The starting design was an 80-residue helical minibinder, set against a glycoside hydrolase family 97 C-terminal domain-containing protein from Shewanella baltica (the sequence may cover just one domain).

Target sequence: MKTVPTFVKSVMQQLPTHWDESRFIAGYPGKLAVFARRAGDTWFVTGINGEAEAKTITLDLSFLQTMGGNIEMIVSDGERGFQTHKVVLSAKTEIKLQGNDGFIIRITPKS

Starting design: MDDKEEEKMIFLFLLFVEILEEMKKREDEEFMKEFLKEMAKPFKKYWKKLSDKSKSLIEELFEENGFGKEIYEELIKYIQ

Modelled complex:
């Protein structure tokens, strides 16, 4: 039984092996990459900050505004690598990222 | 390397593999090359700090899940 940090193992178990749809959300070579992918009714927005400085980015996630439900943001700068974070899904969704770090936002429909 | 640093690096490898797979699918070769260049430096630094045991655990993680194995293997060759 190989030991893997619980937070990372949980993330990998949540990731689908097949995606129904994907969208490039934001990016600049070497600095930022953010995309959104859907499997069934669940969306995952994944992003990485390629710069050393922490930053706040603004994303257009308006296409997800009507989803509702549970929104879970997974970041590595939390106490145990996982942190539930309130994210307003809008044309101006703000995400705070540490340097050389990233996030996954999981959007699951309510019921 | 403490548990927090190890978790962060494994998380970043996961995310980096995710991004590289998406870039490869979109055939955005220039974006992928620039992203690899900028991200390789911190990954190389972290990789050097990992014990051989930790490296084996990370490798087994990608092999056991099948997810991103090919991209992970290319990334490791690039950062060594």
């Amino acid at each position: 039984m190989k030991t893997v940090p619980t937070f990372v193992k949980s993330v990998m178990q949540q990731l689908p092996t097949h995606w129904d749809e994907s969208r490039f959300i934001a990016g600049y070579p070497g600095k930022l990459a953010v995309f959104a992918r859907r499997a069934g009714d669940t969306w995952f927005v994944t992003g990485i900050n390629g710069e050393a400085e922490a930053k706040t980015i603004t994303l257009d996630l308006s296409f997800l505004q009507t989803m509702g439900g549970n929104i879970e943001m997974i970041v590595s700068d939390g106490e145990r690598g996982f942190q539930t974070h309130k994210v307003v899904l809008s044309a101006k969704t703000e995400i705070k990222l540490q340097g050389n770090d990233g996030f996954i936002i999981r959007i699951t429909p309510k019921s | 390397m403490d548990d927090k640093e190890e978790e962060k690096m494994i998380f970043l490898f996961l995310l980096f593999v995710e991004i590289l797979e998406e870039m490869k699918k979109r055939e955005d070769e220039e974006f992928m090359k620039e992203f690899l260049k900028e991200m390789a430096k911190p990954f190389k630094k972290y990789w050097k700090k990992l014990s051989d045991k930790s490296k084996s655990l990370i490798e087994e993680l990608f092999e056991e899940n099948g997810f991103g194995k090919e991209i992970y293997e290319e990334l490791i060759k690039y950062i060594q």

The structures and binding effects here were all computed, and it would take experiments to confirm them.

The binder's first helix lay across a largely hydrophobic surface. Its F11 rested on the target's I74, F103 and I104, while its L15, F16 and I19 covered target I48 and the nearby strands. Further along, binder E18 formed a salt bridge with target R37, and binder E22 hydrogen-bonded to target S22. The second helix ran over the target's Y28 to A33 stretch, and the third leaned on target M12. Each candidate was built from the best design so far, the incumbent, and compared with it.

The first candidate combined L to Y at position 15 with P to W at position 42, which likely disfavored complex formation by a wide margin. Binder L15 had nestled against target I48, G102 and I104, and P42 against target N100. With the two aromatics, no reliable bound arrangement emerged. Crowding was a plausible cause, though either swap could have been responsible.

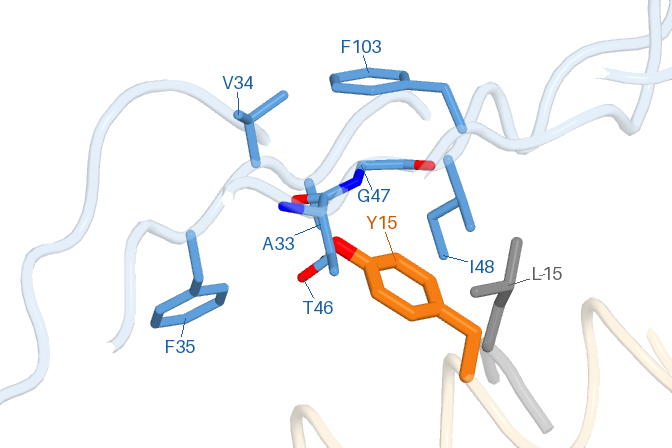
L to Y at position 15 near target F35, T46, I48 and F103, with the old side chain gray, the new one orange and target residues blue. The close-ups each come from a single predicted structure, whose polar contacts are dashed; the description keeps to bonds found in a majority of the models.

With L to Q at position 12 and E to D at position 18, the predicted interaction was essentially unaffected. Binder Q12 stayed against target N100 and D101, and its amide added a hydrogen bond to the N100 backbone. The shorter D18 kept the salt bridge to target R37 but no longer lay against target L15. Gains and losses may have cancelled, and the starting design remained the incumbent.

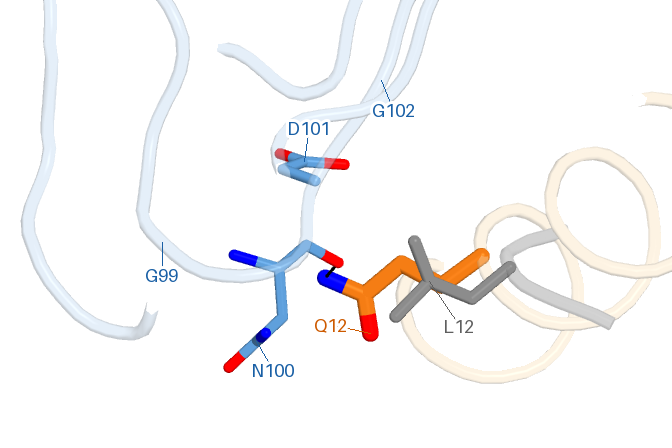
L to Q at position 12, beside target N100, D101 and G102.

K to M at position 4 plus E to K at position 22 made for a far worse binder in the prediction, with no trustworthy placement on the target. Binder K4 had made no lasting contact, whereas E22 had bonded to target S22 and lain against target F35. That made the charge reversal the likelier culprit, although this pair could not establish it.

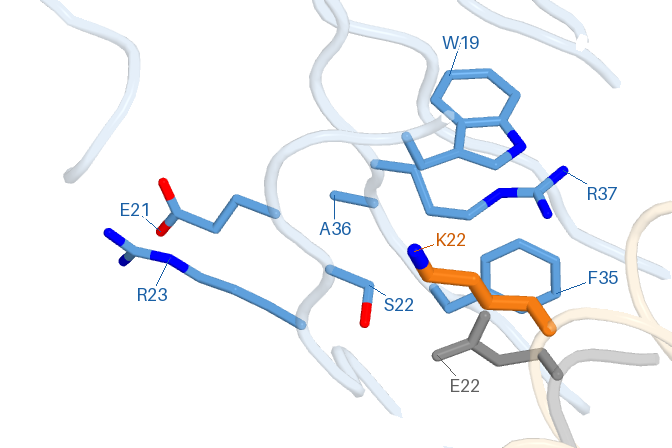
E to K at position 22 near target S22, F35 and R37, with the variant laid onto the earlier design's pose.

After E to R at position 22 alone, the binder was expected to hold on far more loosely than the incumbent. Again the complex could not be modelled with confidence, and this time one swap sufficed. Glutamate could accept a hydrogen bond from target S22 and complement the nearby target R37. Lysine and arginine both put a positive charge there instead, which probably explained why both fared badly.

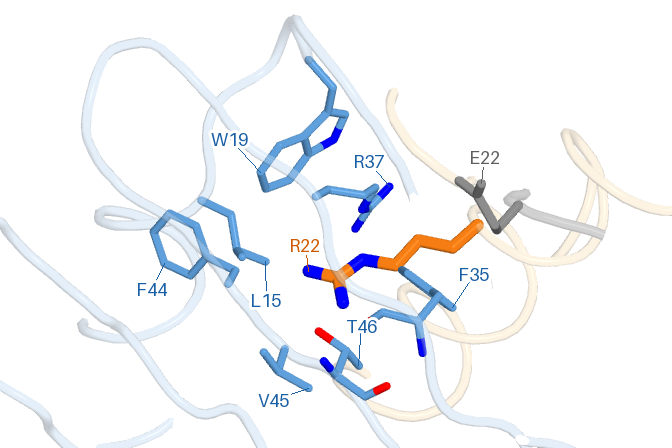
E to R at position 22 near target W19, F35 and R37, with the variant laid onto the earlier design's pose.

Next came L to V at position 15 with F to S at position 35, and the computed binding call was an improvement. Binder V15 retained only target I104 from the leucine's partners. Binder S35 gave up the phenylalanine's spread over target G30, L32, A33 and I48, but hydrogen-bonded to the G30 backbone, while binder M39 gained target L32. Smaller side chains may have let the helices settle more comfortably, though neither swap could be credited separately. Both were carried forward in the new incumbent.

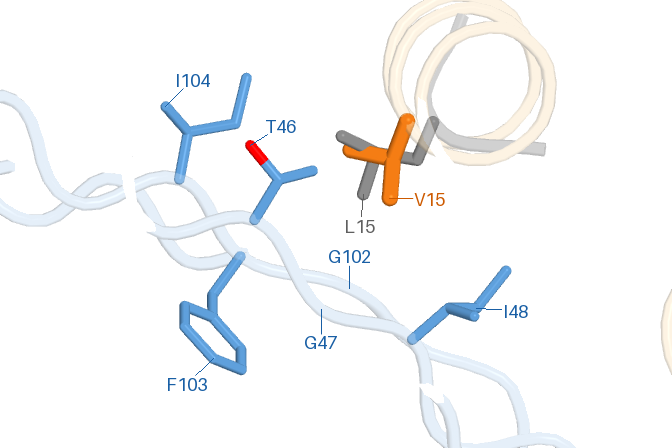
L to V at position 15, among target I48, G102, F103 and I104.

K to L at position 8 together with K to F at position 25 was predicted to make the design bind much worse, leaving no dependable pose. Binder K8 had rested on target S76, close to the acidic D101, and K25 had only grazed target W19. Replacing both lysines with hydrophobic residues may have spoiled the polar margins of the interface, but those light contacts hardly explained so large a drop.

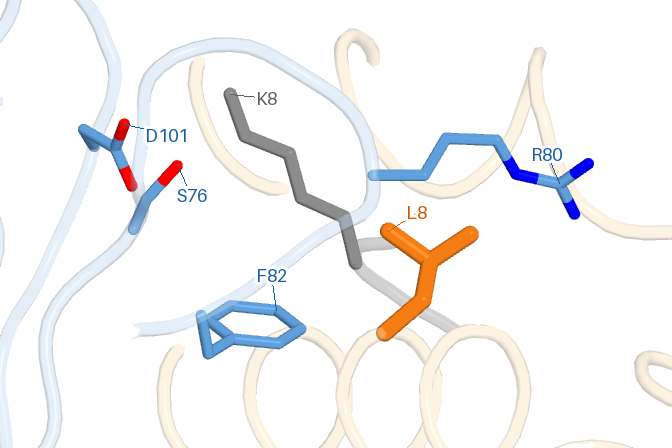
K to L at position 8, near target S76, R80, F82 and D101.

F to H at position 16 with E to D at position 38 likely disfavored complex formation strongly. Binder H16 still touched target I48, and D38 still touched target G30. However, binder I19 lost I48 and binder F31 lost target F24 and G27, even as V15 picked up I48. A polar imidazole was plausibly a poor substitute for phenylalanine beside an isoleucine, though the shortened acid could have contributed.

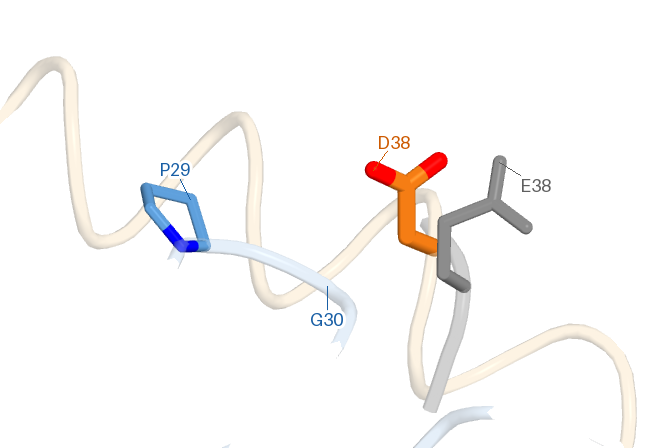
E to D at position 38, next to target P29 and G30.

Under F to L at position 11 and F to H at position 16, the modelled interaction was heavily disfavored, and no convincing complex formed. Binder F11 had filled a broad patch made of target I74, F82, F103 and I104, which a leucine would probably cover less fully. Since H16 had already appeared in a poor candidate, the cost of losing F11 could not be separated out.

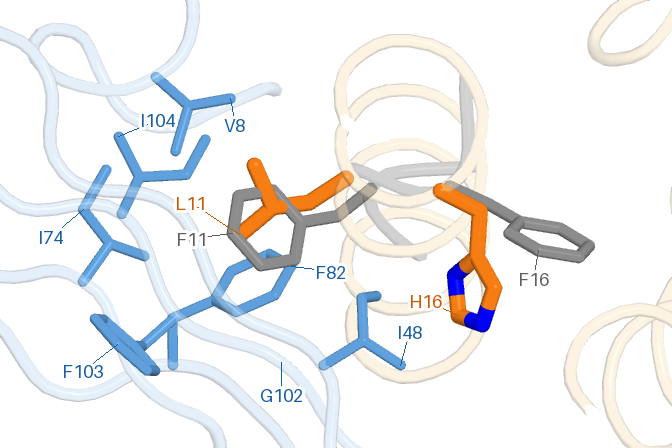
F to L at position 11 and F to H at position 16, with target I48, I74, F82, F103 and I104.

M to H at position 39 and L to W at position 61 made for a worse predicted binder. Binder H39 kept target I48 and G50 and bonded to the G50 backbone, but lost target G30 and L32. The hydrogen bond from binder S35 to G30 also disappeared. W61 extended from target M12 to target L15, yet the additions apparently did not compensate. Flexible methionine may have followed this uneven surface better than a rigid ring.

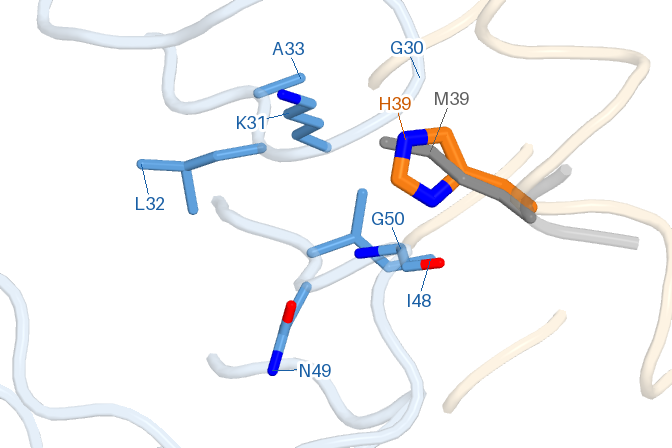
M to H at position 39, near target G30, L32, I48 and G50.

After D to E at position 3, the binder was expected to hold on about as tightly as the incumbent. Neither acid made a steady target contact from this spot at the start of the first helix, so a neutral result was unsurprising. The swap was not kept.

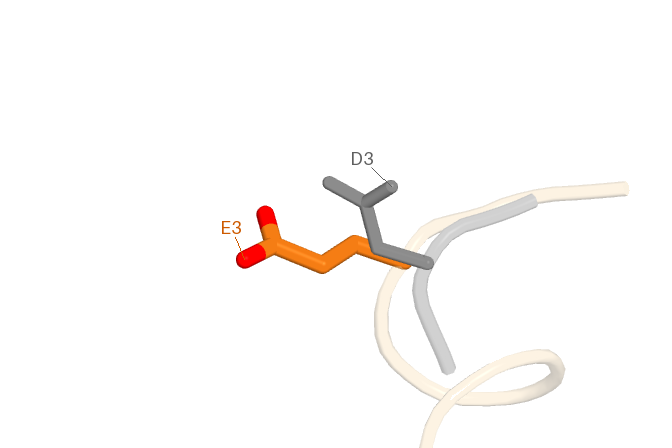
D to E at position 3, with no target residue close enough to be drawn.

For E to L at position 18, the computed binding call was an improvement over the incumbent. The binder gave up this position's salt bridge to target R37 but kept a backbone hydrogen bond with it. The leucine lay against target L15 and newly against target T46, and binder F43 gained target I48, while binder E7 and K8 lost contacts. Aspartate had preserved the salt bridge earlier with no net gain for its candidate, so nonpolar coverage seemed more valuable here than charge pairing. L18 joined the incumbent.

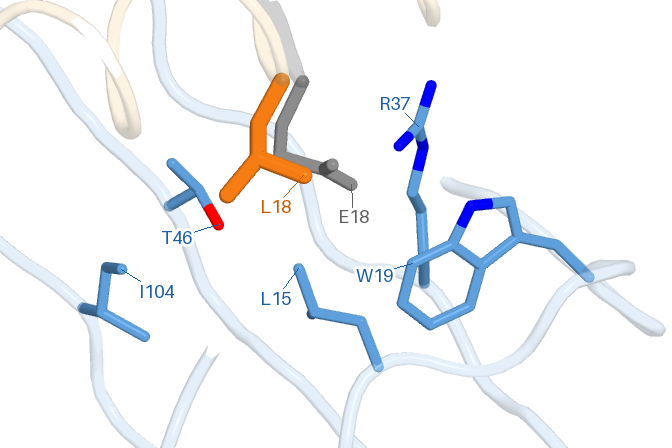
E to L at position 18, among target L15, W19, R37 and T46.

K to R at position 25 with K to D at position 53 was predicted to make the design bind better. Where lysine had merely brushed target W19, binder R25 lay against it, as a flat guanidinium group can on an indole ring, despite the like charge of target R37 nearby. Position 53, in the third helix, had no steady target contact before or after. Elsewhere, binder D3 and E6 formed salt bridges with target K2, and binder K8 regained target S76. The tryptophan contact and the more negative overall charge were both possible reasons, and both swaps were carried forward.

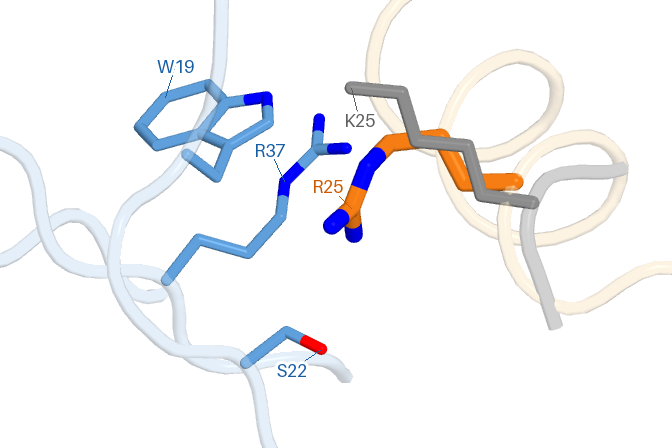
K to R at position 25, near target W19, S22 and R37.

F to M at position 31 with N to F at position 65 likely disfavored complex formation. Binder F31 had spanned target F24, Y28, P29 and A33, whereas methionine reached only F24 and P29. Binder F65 added target K9 and Q13 to the existing M12 contact. The lost aromatic coverage may have outweighed that gain, or F65 may itself have been unhelpful.

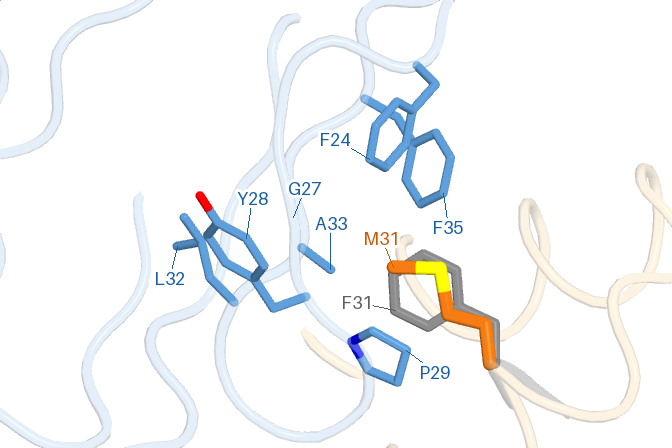
F to M at position 31, near target F24, Y28, P29 and A33.

With F to Y at position 16 and N to F at position 65, the predicted interaction was strongly disfavored. Binder Y16 scarcely reached target I48, and binder F43 lost it too, while F31 lost target F24. F65 now sat on target L15 instead of M12. Like histidine before it, tyrosine brought a polar group to a hydrophobic spot, which suggested a preference for phenylalanine, although neither was tested alone.

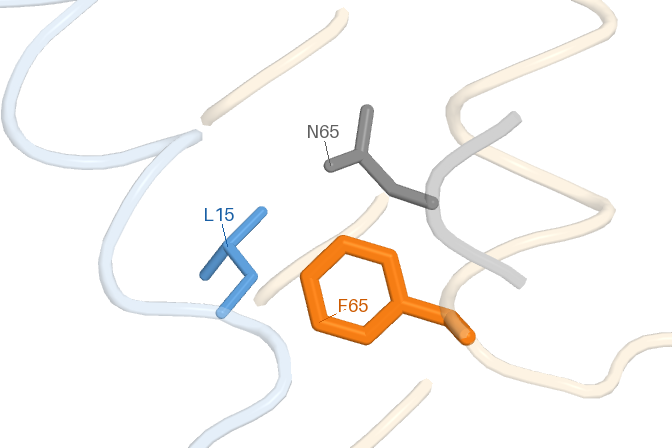
N to F at position 65 near target L15, with the old binder laid onto the new pose.

M to A at position 23 made for a worse binder in the calculation. Binder M23 had reached target F35, and alanine made no lasting contact. Binder F31 picked up F35, but both it and binder R26 lost target F24, and binder I10 lost target P5. The methionine apparently filled space that also helped keep its neighbors in place.

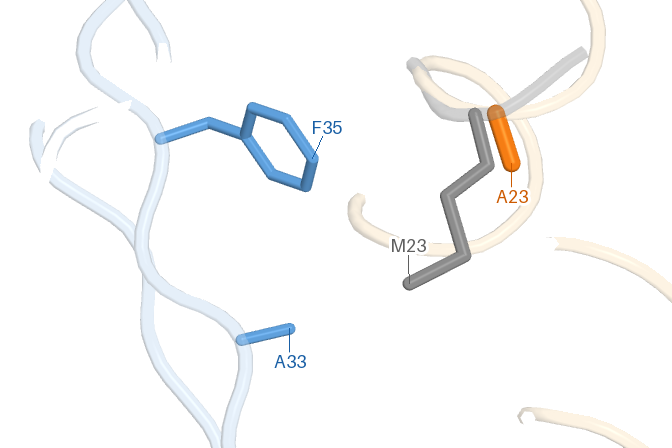
M to A at position 23, beside target A33 and F35.

After P to F at position 42 and N to Q at position 65, the binder was expected to hold on much more loosely than the incumbent. Binder F42 still met target N100, but Q65 left target M12 and only skimmed target P16. Binder F16 and I19 both lost target I48, and M39 lost target G30. Replacing proline with a large ring may have shifted the helices, consistent with the earlier tryptophan candidate, though the swap at 65 clouded that reading.

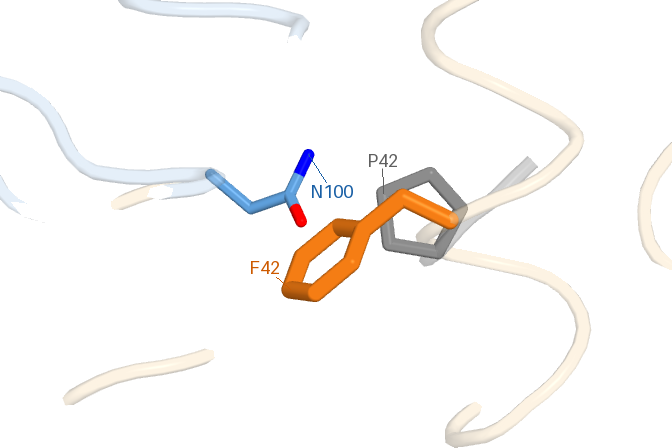
P to F at position 42, next to target N100.

The best design overall carried L to V at position 15, E to L at position 18, K to R at position 25, F to S at position 35 and K to D at position 53. It was predicted to bind far better than the start, with a confidently modelled interface.

Final design: MDDKEEEKMIFLFLVFVLILEEMKRREDEEFMKESLKEMAKPFKKYWKKLSDDSKSLIEELFEENGFGKEIYEELIKYIQ

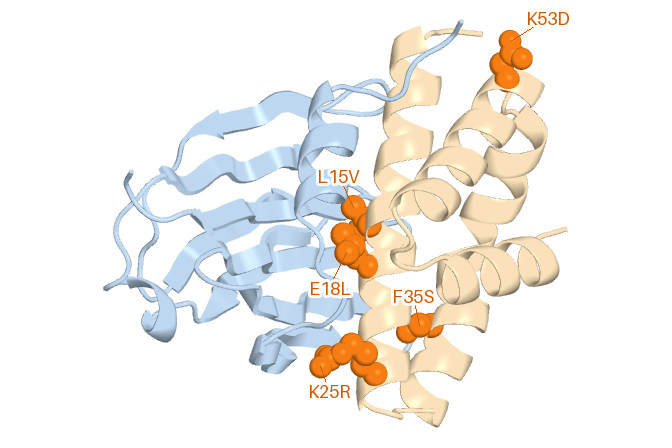
The whole final complex, with the target pale blue, the binder pale orange and the side chains that differ from the start as orange spheres.

Taken together, the predictions favored a closely fitted hydrophobic face. It comprised binder F11 over target I74, F82, F103 and I104; V15, F16, I19 and M39 around target I48; L18 against target L15 and T46; M23 on target F35; and F31 over target F24, Y28 and P29. At its margins they favored an acid at binder position 22, which in the final model engaged both target S22 and R37, along with arginine at 25 against target W19 and a small serine at 35.

The clearest things to avoid were a positive charge at binder position 22, an alanine at 23 and a return to glutamate at 18. On the weaker evidence of paired swaps, the predictions also argued against polar rings at 16 or 39, large aromatics at 15 or 42, losing the phenylalanines at 11 or 31, and enlarging N65.